Student: This site seems to pose a mixed problem. An exposed strand edge offers backbone for pairing, greasy helix patches want dry contact, and charges of both signs lie close by. How can one small protein satisfy all three?

Tutor: By matching each patch with suitable chemistry, one position at a time. Give the sequences first.

Student: The target is an HK97 gp10 family phage protein from Haloferuviridae, and the binder is a 68-residue minibinder.
Target: MLNAEVNARIDVSAADVLEAHRDRIKKAADLGVSVAREEVPVDTGTLKTSIFSPEFRGDDVVYGATAGNAAPMEYGTQPGHRPPIRPLADWAERIGKDRGFGIYVATQVIPEQGVQAQPYLRPSVERMRPWLDNHGLDL
Starting binder, our first template: HHEVAVRVSMGGDIAPLERAAEKIRERIRRIEREDPNDPRLRRLRNALRELLAFIRRARARLRRRRAR

Computed backbone of the complex, before any changes:
Amino acid sequence: MLNAEVNARIDVSAADVLEAHRDRIKKAADLGVSVAREEVPVDTGTLKTSIFSPEFRGDDVVYGATAGNAAPMEYGTQPGHRPPIRPLADWAERIGKDRGFGIYVATQVIPEQGVQAQPYLRPSVERMRPWLDNHGLDL
Amino acid sequence: HHEVAVRVSMGGDIAPLERAAEKIRERIRRIEREDPNDPRLRRLRNALRELLAFIRRARARLRRRRAR
């Protein structure tokens, strides 16, 4: 009568189980976005603002960044990469230097040395893994 | 065109689905022992079949990645 056999509701459908699993991976991705927004380097805020909320694409939940510097920030660049000049000239002014410094960085320094990675998505994945390990399906 | 993304796949972590399938099997066996004509068995067998089909597709997808 007033016991926990309610928790033994064995009449589950595959759709219910899969929906619970979808909900679980969505929650993990929500954590991932929160971590990514905390880890991302901030200059103008454009990269952080470009981090989009998790969305389903079929059986996958996807989140990430869409700013033009999303990939070079996450992975860095090898020598030989030639970045756009105007964004670096604008960046130089924001940090209190003239635009010529930014042009020099874009045309000489980055092609010669590359850009060091400052990952923001990789830490978010690293945080999701233990969360998933500790949050199974609640059936 | 400059998207960098993380993808979290339903098929990338199937251990919880495998555990759910095991619980359904156990429930089926228990009900069969009590009454093999119980009408719940049809629904439970269908649920198990559908869940196992998903698990098989997810495993096949992983094998294709490893075989490249």
């Amino acid at each position: 009568m007033l016991n926990a056999e309610v928790n033994a509701r064995i009449d589950v459908s595959a759709a219910d189980v899969l929906e619970a699993h979808r909900d679980r991976i969505k929650k993990a991705a929500d954590l991932g976005v929160s971590v990514a927004r905390e880890e991302v380097p901030v200059d103008t805020g454009t990269l952080k603002t470009s981090i989009f909320s998790p969305e389903f694409r079929g059986d996958d939940v996807v989140y990430g960044a869409t700013a033009g510097n999303a990939a070079p920030m996450e992975y860095g660049t090898q020598p030989g990469h030639r970045p756009p000049i105007r964004p670096l000239a604008d960046w130089a002014e924001r940090i209190g230097k003239d635009r010529g410094f930014g042009i020099y960085v874009a045309t000489q320094v980055i092609p010669e040395q590359g850009v060091q990675a400052q990952p923001y998505l990789r830490p978010s994945v690293e945080r999701m893994r233990p969360w998933l390990d500790n949050h199974g399906l609640d059936l | 065109h400059h998207e960098v993304a993380v993808r979290v796949s339903m098929g990338g972590d199937i251990a919880p689905l495998e555990r759910a399938a095991e619980k359904i099997r156990e429930r089926i066996r228990r009900i069969e022992r009590e009454d093999p004509n119980d009408p719940r068995l049809r629904r439970l067998r269908n649920a198990l079949r559908e869940l196992l089909a998903f698990i098989r597709r997810a495993r096949a997808r992983l094998r294709r990645r490893r075989a490249r």

Tutor: A caution: a structure prediction model supplies both the shapes and the verdicts on binding, and nothing here is measured at the bench. Each candidate carries one substitution on the current template, and only a predicted improvement replaces that template.

Student: Binder Met10 sits in the loop after the first strand. If methionine 10 to leucine were adopted, would it be worth keeping?

Tutor: Yes, predicted binding improves, so Leu10 joins the template. Met10 touches the target's Leu18, His21, Arg22, Ile25 and Asp59, with backbone hydrogen bonds to His21 and Asp59. In the shifted pose, Leu10 lists only Ala8 and His21. Fewer contacts don't explain a gain.

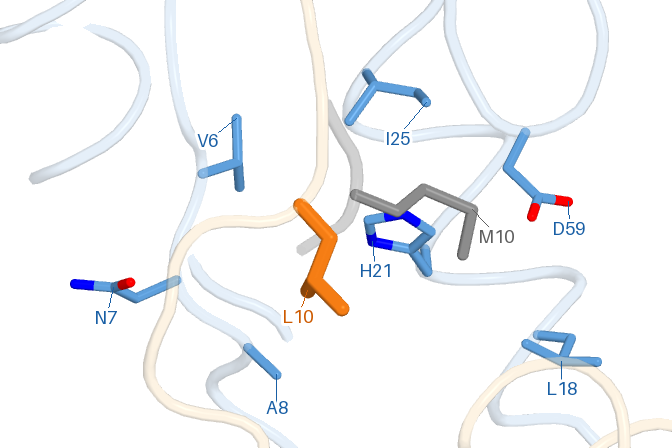
Methionine 10 (gray) and leucine 10 (orange) near the target's Val6, Asn7, Ala8, Leu18, His21, Ile25 and Asp59 (blue). Dashes in these pictures mark polar contacts in a single prediction; the text goes by what most predictions agree on, which may be fewer bonds.

Student: Val4 is on the binder's strand. Would valine 4 to threonine leave it binding any differently from the template?

Tutor: Yes, more weakly, by prediction. Both residues pair backbone to backbone with the target's Ala65 and touch Ala70, Ala71 and Leu121. Threonine's side chain adds a hydrogen bond to the backbone of Ala71, but contact with Tyr75 goes. A polar group probably suits this greasy pocket less well.

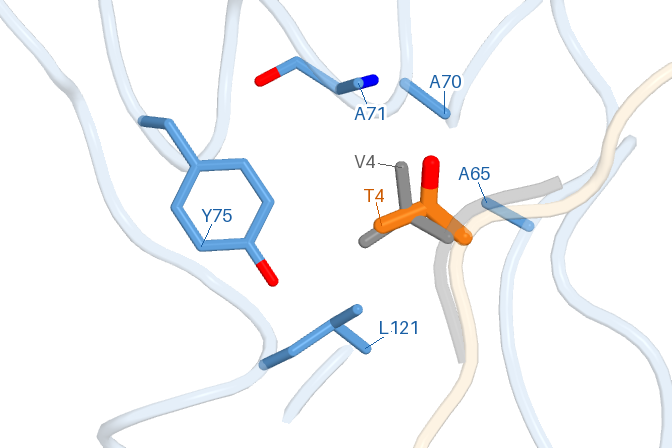
Valine 4 and threonine 4 beside the target's Ala65, Ala70, Ala71, Tyr75 and Leu121.

Student: On the binder's second helix, does phenylalanine 54 to tyrosine raise, lower or preserve binding?

Tutor: It lowers it, the model predicts. Phe54 rests against the target's Leu18, His21 and Asp59; Tyr54 keeps only Leu18. The added hydroxyl is perhaps unwelcome beside that leucine, though the whole pose also shifts.

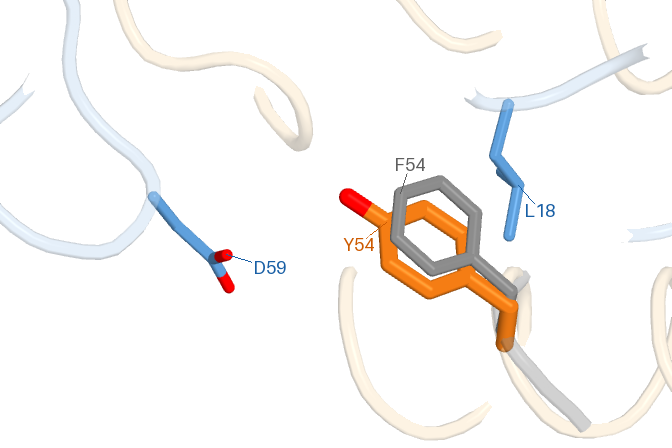
Phenylalanine 54 and tyrosine 54 near the target's Leu18 and Asp59.

Student: Pro16 is on the first helix. What does proline 16 to alanine do to affinity?

Tutor: It lowers predicted affinity by a large margin. Pro16 packs against the target's Ala8, whereas Ala16 only grazes Arg24 and Leu137. The smaller side chain likely gives up useful surface.

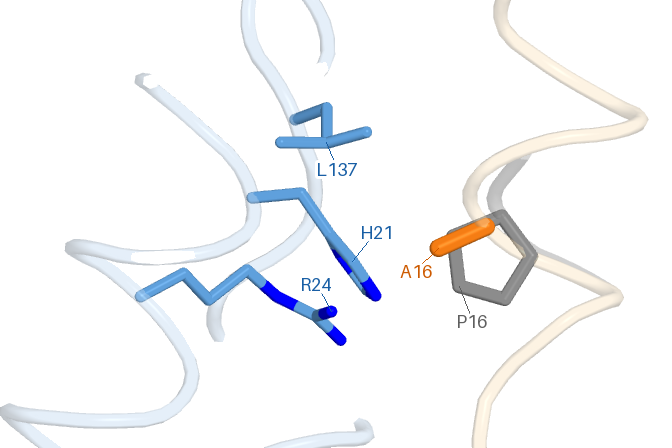
Proline 16 and alanine 16 near the target's His21, Arg24 and Leu137.

Student: Leu44, on the second helix, has little target contact. Would leucine 44 to tryptophan be worth keeping?

Tutor: No, predicted binding declines sharply. Leu44 just brushes the target's Ala15, while Trp44 lies against Ile10 and Val12. The local contacts look richer, so they don't account for the loss.

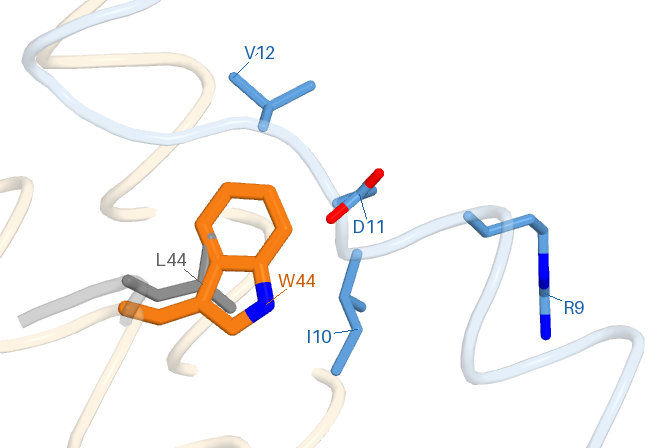
Leucine 44 and tryptophan 44 near the target's Arg9, Ile10, Asp11 and Val12.

Student: Back on the strand, would valine 8 to isoleucine bind any differently from the template?

Tutor: Yes, more weakly, according to the prediction. Both side chains meet the target's Ile25 and Met128, and both residues pair with the backbone of Val61. Isoleucine also reaches Ala29 and Tyr63. Again, added contact accompanies a worse result, and the contacts don't say why.

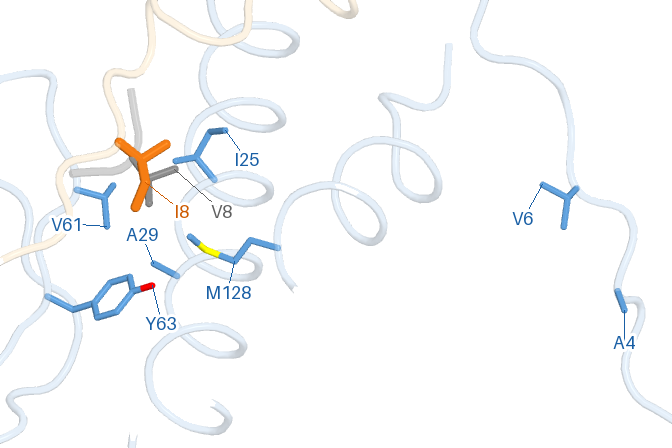
Valine 8 and isoleucine 8 with the target's Ala4, Val6, Ile25, Ala29, Val61, Tyr63 and Met128.

Student: Next door, arginine 7 to lysine keeps the positive charge. Does it raise, lower or preserve binding?

Tutor: It is predicted to lower it. Arg7 forms a salt bridge with the target's Asp60 and pairs through its backbone with Leu2 and Ala4. Lys7 still lies against Asp60 and Val62, but the salt bridge and that pairing disappear. Losing them may be the cost.

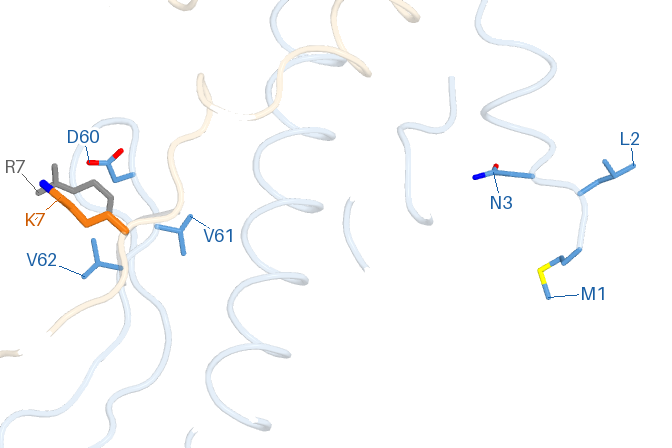
Arginine 7 and lysine 7 near the target's Met1, Leu2, Asn3, Asp60, Val61 and Val62.

Student: On the first helix, what does isoleucine 24 to phenylalanine do to affinity?

Tutor: It lowers it greatly, as predicted. Ile24 sits on the target's Ala14; Phe24 instead meets Val12, Ser13 and Val17. Those are reasonable partners for an aromatic ring, so the listed contacts leave the drop unexplained.

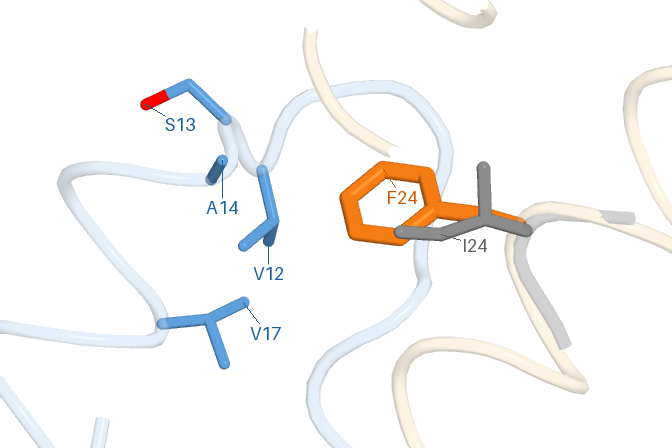
Isoleucine 24 and phenylalanine 24 near the target's Val12, Ser13, Ala14 and Val17.

Student: Ser9 closes the strand, near acidic residues. Would serine 9 to histidine be worth keeping?

Tutor: No, the model expects much weaker binding. Ser9 pairs through its backbone with the target's Ala4 and Val6 and touches Asp60. His9 hydrogen-bonds to Asp60 and, through its side chain, to the backbone of Asp59, but the strand pairing is lost. The new polar bonds apparently don't make up for that.

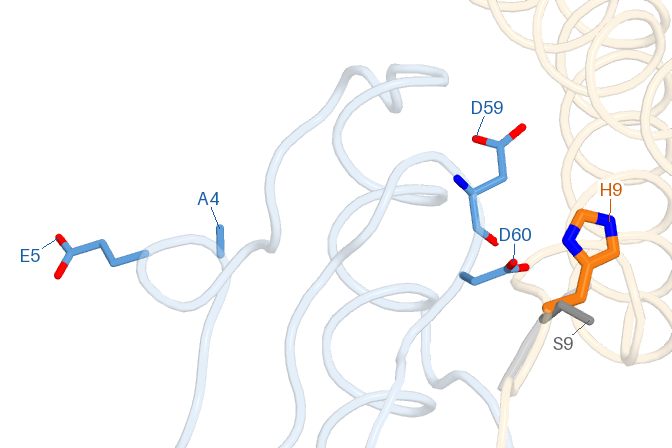
Serine 9 and histidine 9 near the target's Ala4, Glu5, Asp59 and Asp60.

Student: Asp13 is in the loop leading to the first helix. Would aspartate 13 to tyrosine bind any differently from the template?

Tutor: Yes, more strongly, by prediction, so Tyr13 is carried forward alongside Leu10. Asp13 touches only the target's Asn7. Tyr13 packs against Ile25 and Leu132, and its backbone hydrogen-bonds to Arg24. A large aromatic ring plausibly suits those greasy neighbors better than a charged acid does.

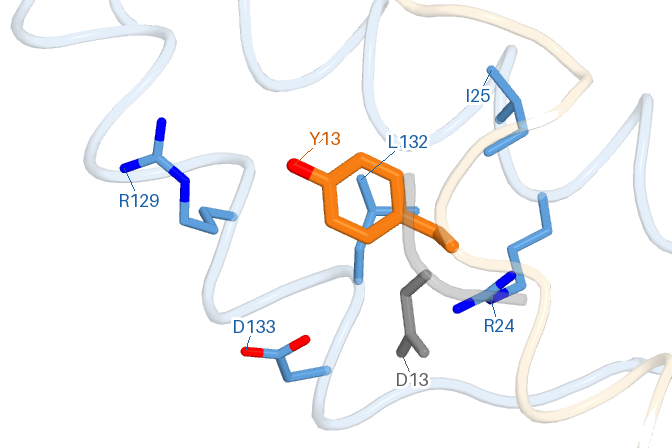
Aspartate 13 and tyrosine 13 near the target's Arg24, Ile25, Arg129, Leu132 and Asp133.

Student: With that template, does alanine 5 to tyrosine, on the strand, raise, lower or preserve binding?

Tutor: It lowers it, in the model's estimate. Ala5 makes slight contact with the target's Val62, Tyr63, Gly64 and Leu121, while Tyr5 settles firmly on Val62. Nothing in the contacts explains the decline.

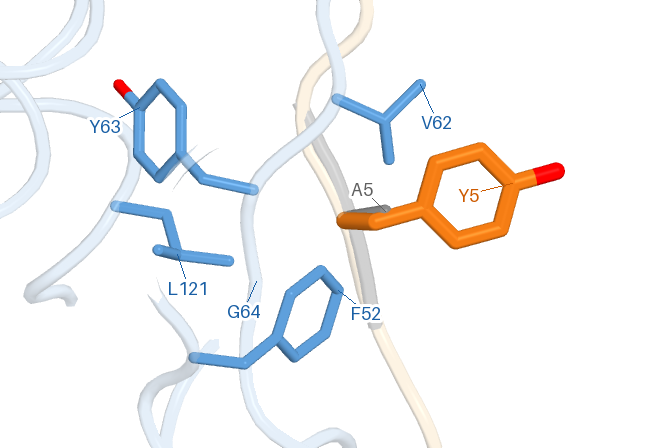
Alanine 5 and tyrosine 5 near the target's Phe52, Val62, Tyr63, Gly64 and Leu121.

Student: On the first helix, what does alanine 20 to serine do to affinity?

Tutor: Predicted affinity falls a long way. Ala20 grazes the target's Val17; Ser20 grazes Val17, His21 and Leu139. Meanwhile Tyr13 loses its contact with Ile25 and its backbone bond to Arg24, which may matter more than the serine's own contacts.

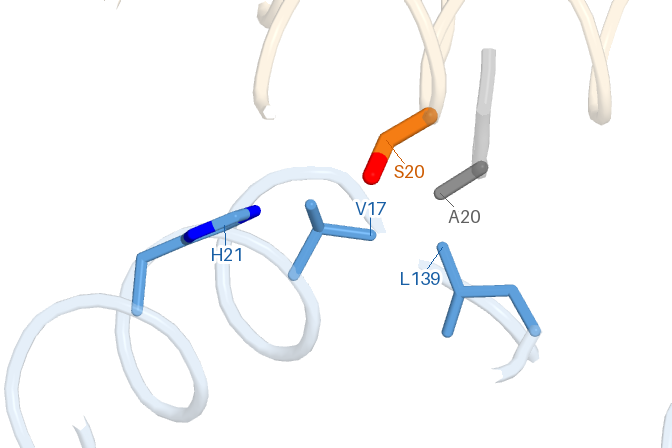
Alanine 20 and serine 20 near the target's Val17, His21 and Leu139.

Student: Arg61 is far along the second helix. Would arginine 61 to tyrosine be worth keeping?

Tutor: No, a large decline is predicted. Arg61 forms salt bridges with the target's Asp59 and Asp60, whereas Tyr61 has no lasting contact with the target. Tyrosine carries no positive charge to answer those acids, the likely reason for the loss.

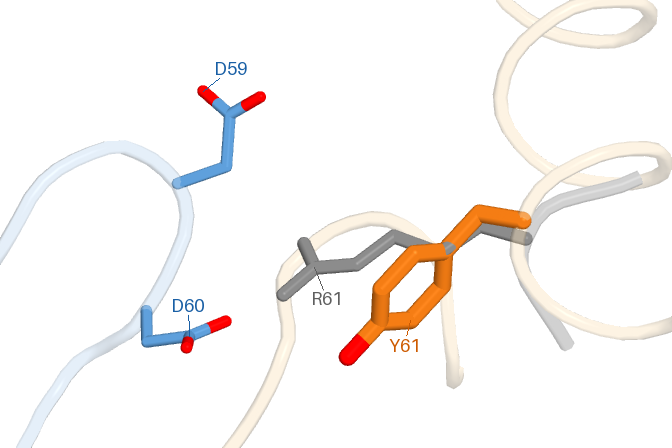
Arginine 61 and tyrosine 61 near the target's Asp59 and Asp60.

Student: Return to the loop: would leucine 10 to tyrosine bind any differently from the template?

Tutor: Yes, far more weakly, by prediction. Both keep backbone hydrogen bonds to the target's His21 and Asp59. Leu10 also packs among Ile25, Phe56 and Val61, and Tyr10 loses all three. The bulkier, more polar side chain seems a poor match for that greasy cluster.

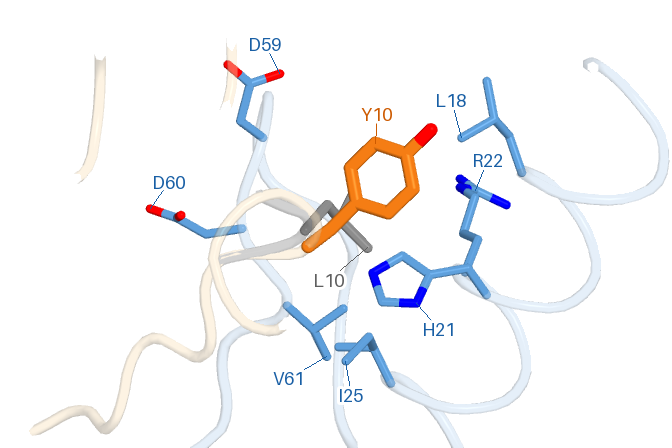
Leucine 10 and tyrosine 10 near the target's Leu18, His21, Arg22, Ile25, Asp59, Asp60 and Val61.

Student: On the first helix, does arginine 27 to lysine raise, lower or preserve binding?

Tutor: It roughly preserves it, the prediction says, so the template stands. Arg27 lies on the target's Ile10, and Lys27 only skims it. Charge is kept, and that contact appears to count for little.

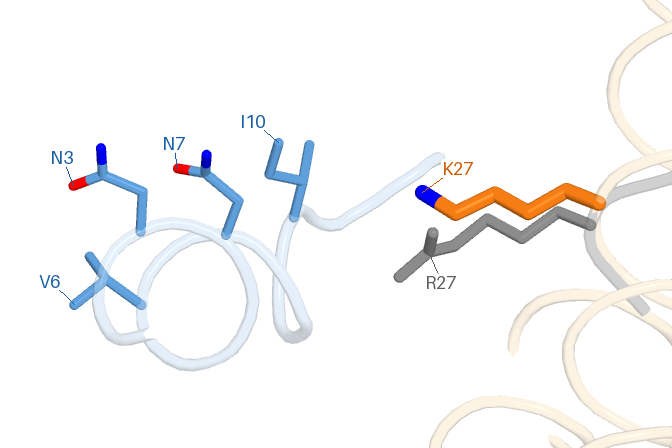
Arginine 27 and lysine 27 near the target's Asn3, Val6, Asn7 and Ile10.

Student: What does phenylalanine 54 to histidine do to affinity?

Tutor: It lowers predicted affinity severely. Both rings rest on the target's Leu18, but histidine is more polar, probably a handicap there. The earlier tyrosine result fits the same reading.

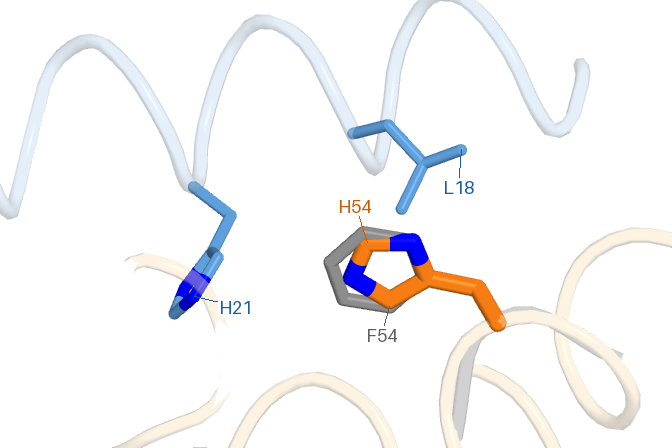
Phenylalanine 54 and histidine 54 near the target's Leu18 and His21.

Student: Would serine 9 to valine be worth keeping?

Tutor: No, binding is predicted to weaken. Ser9 now has only light contact with the target's Ile25, Asp59 and Asp60; Val9 keeps light contact with the two aspartates. A greasy side chain gains little beside acids, perhaps, but the difference in contacts is small.

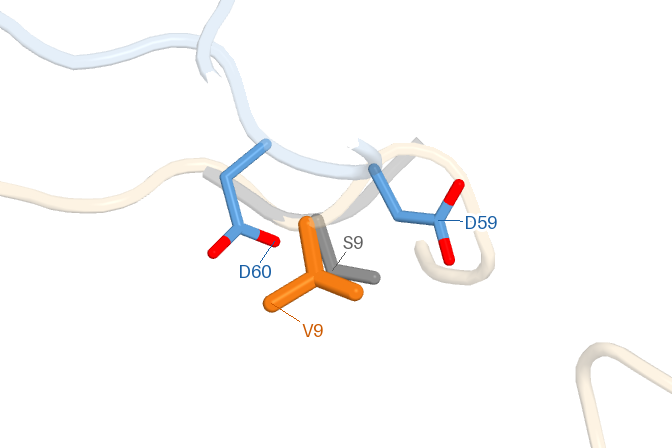
Serine 9 and valine 9 near the target's Asp59 and Asp60.

Student: And serine 9 to tyrosine: any different from the template?

Tutor: Essentially no different, by prediction, so Ser9 stays. Tyr9 packs against the target's Asp59, where Ser9 made only light contact. That extra contact brings no predicted benefit.

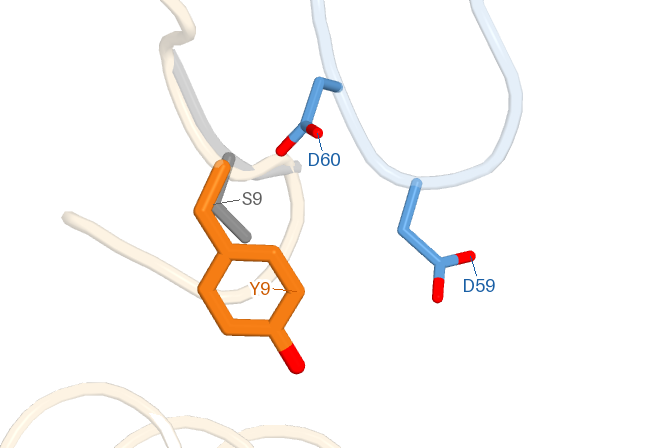
Serine 9 and tyrosine 9 near the target's Asp59 and Asp60.

Student: On the second helix, does glutamate 50 to arginine, a charge reversal, raise, lower or preserve binding?

Tutor: It about preserves it, in the model's view, and Glu50 stays. Either side chain lies on the target's Ala14, a small neutral residue that may be indifferent to charge. Elsewhere, binder Arg43 gains a salt bridge with the target's Asp11 while Arg7 loses its own with Asp60.

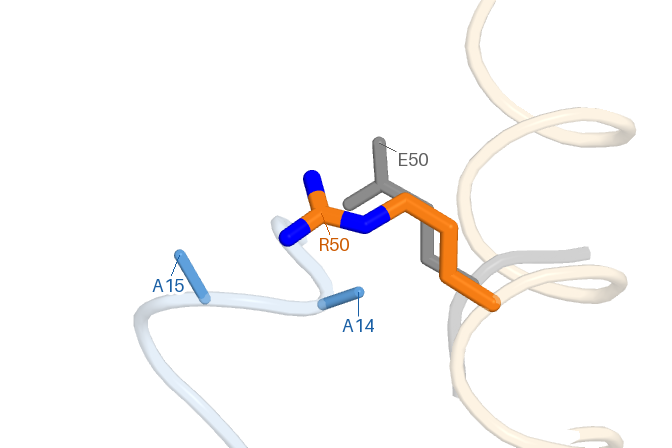
Glutamate 50 and arginine 50 near the target's Ala14 and Ala15.

Student: Which design stands at the end?

Tutor: The template with Leu10 and Tyr13, predicted to bind far better than the starting binder.
Final binder: HHEVAVRVSLGGYIAPLERAAEKIRERIRRIEREDPNDPRLRRLRNALRELLAFIRRARARLRRRRAR

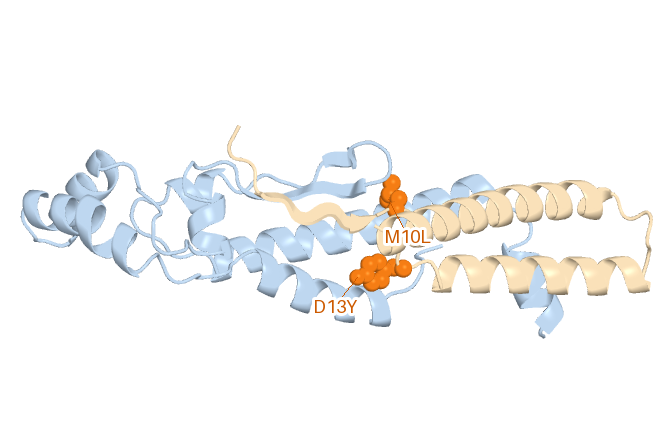
The whole final complex, with the target pale blue, the binder pale orange, and the side chains that differ from the start as orange spheres.

Student: So what does this target want from a binder?

Tutor: The predictions favor a strand whose Val4, Val6 and Val8 pair with the target's Ala65, Tyr63 and Val61. Valine does better than threonine at 4 and isoleucine at 8; position 6 is untested. Position 10 wants a compact greasy side chain: leucine beats methionine and, by far, tyrosine. Position 13 favors tyrosine over aspartate, near Ile25 and Leu132. Position 54 wants plain phenylalanine on Leu18.

Student: And the charges?

Tutor: Arg61 should stay to face Asp59 and Asp60. Arg7 is preferred to lysine, but its salt bridge alone may not decide matters, since it vanishes with Arg50 at no predicted cost. Position 9 gives no simple rule: serine and tyrosine are about equal, valine is worse and histidine much worse. Positions 27 and 50 tolerate the changes tried.

Student: What should be avoided?

Tutor: Polar groups against the greasy patches, and trimming Pro16 to alanine. Also avoid assuming that bigger is better: tyrosine at 5, phenylalanine at 24 and tryptophan at 44 all gain contact yet are predicted to weaken binding. Even serine for Ala20 costs a lot. These remain computed preferences; whether any of these designs truly binds is unknown.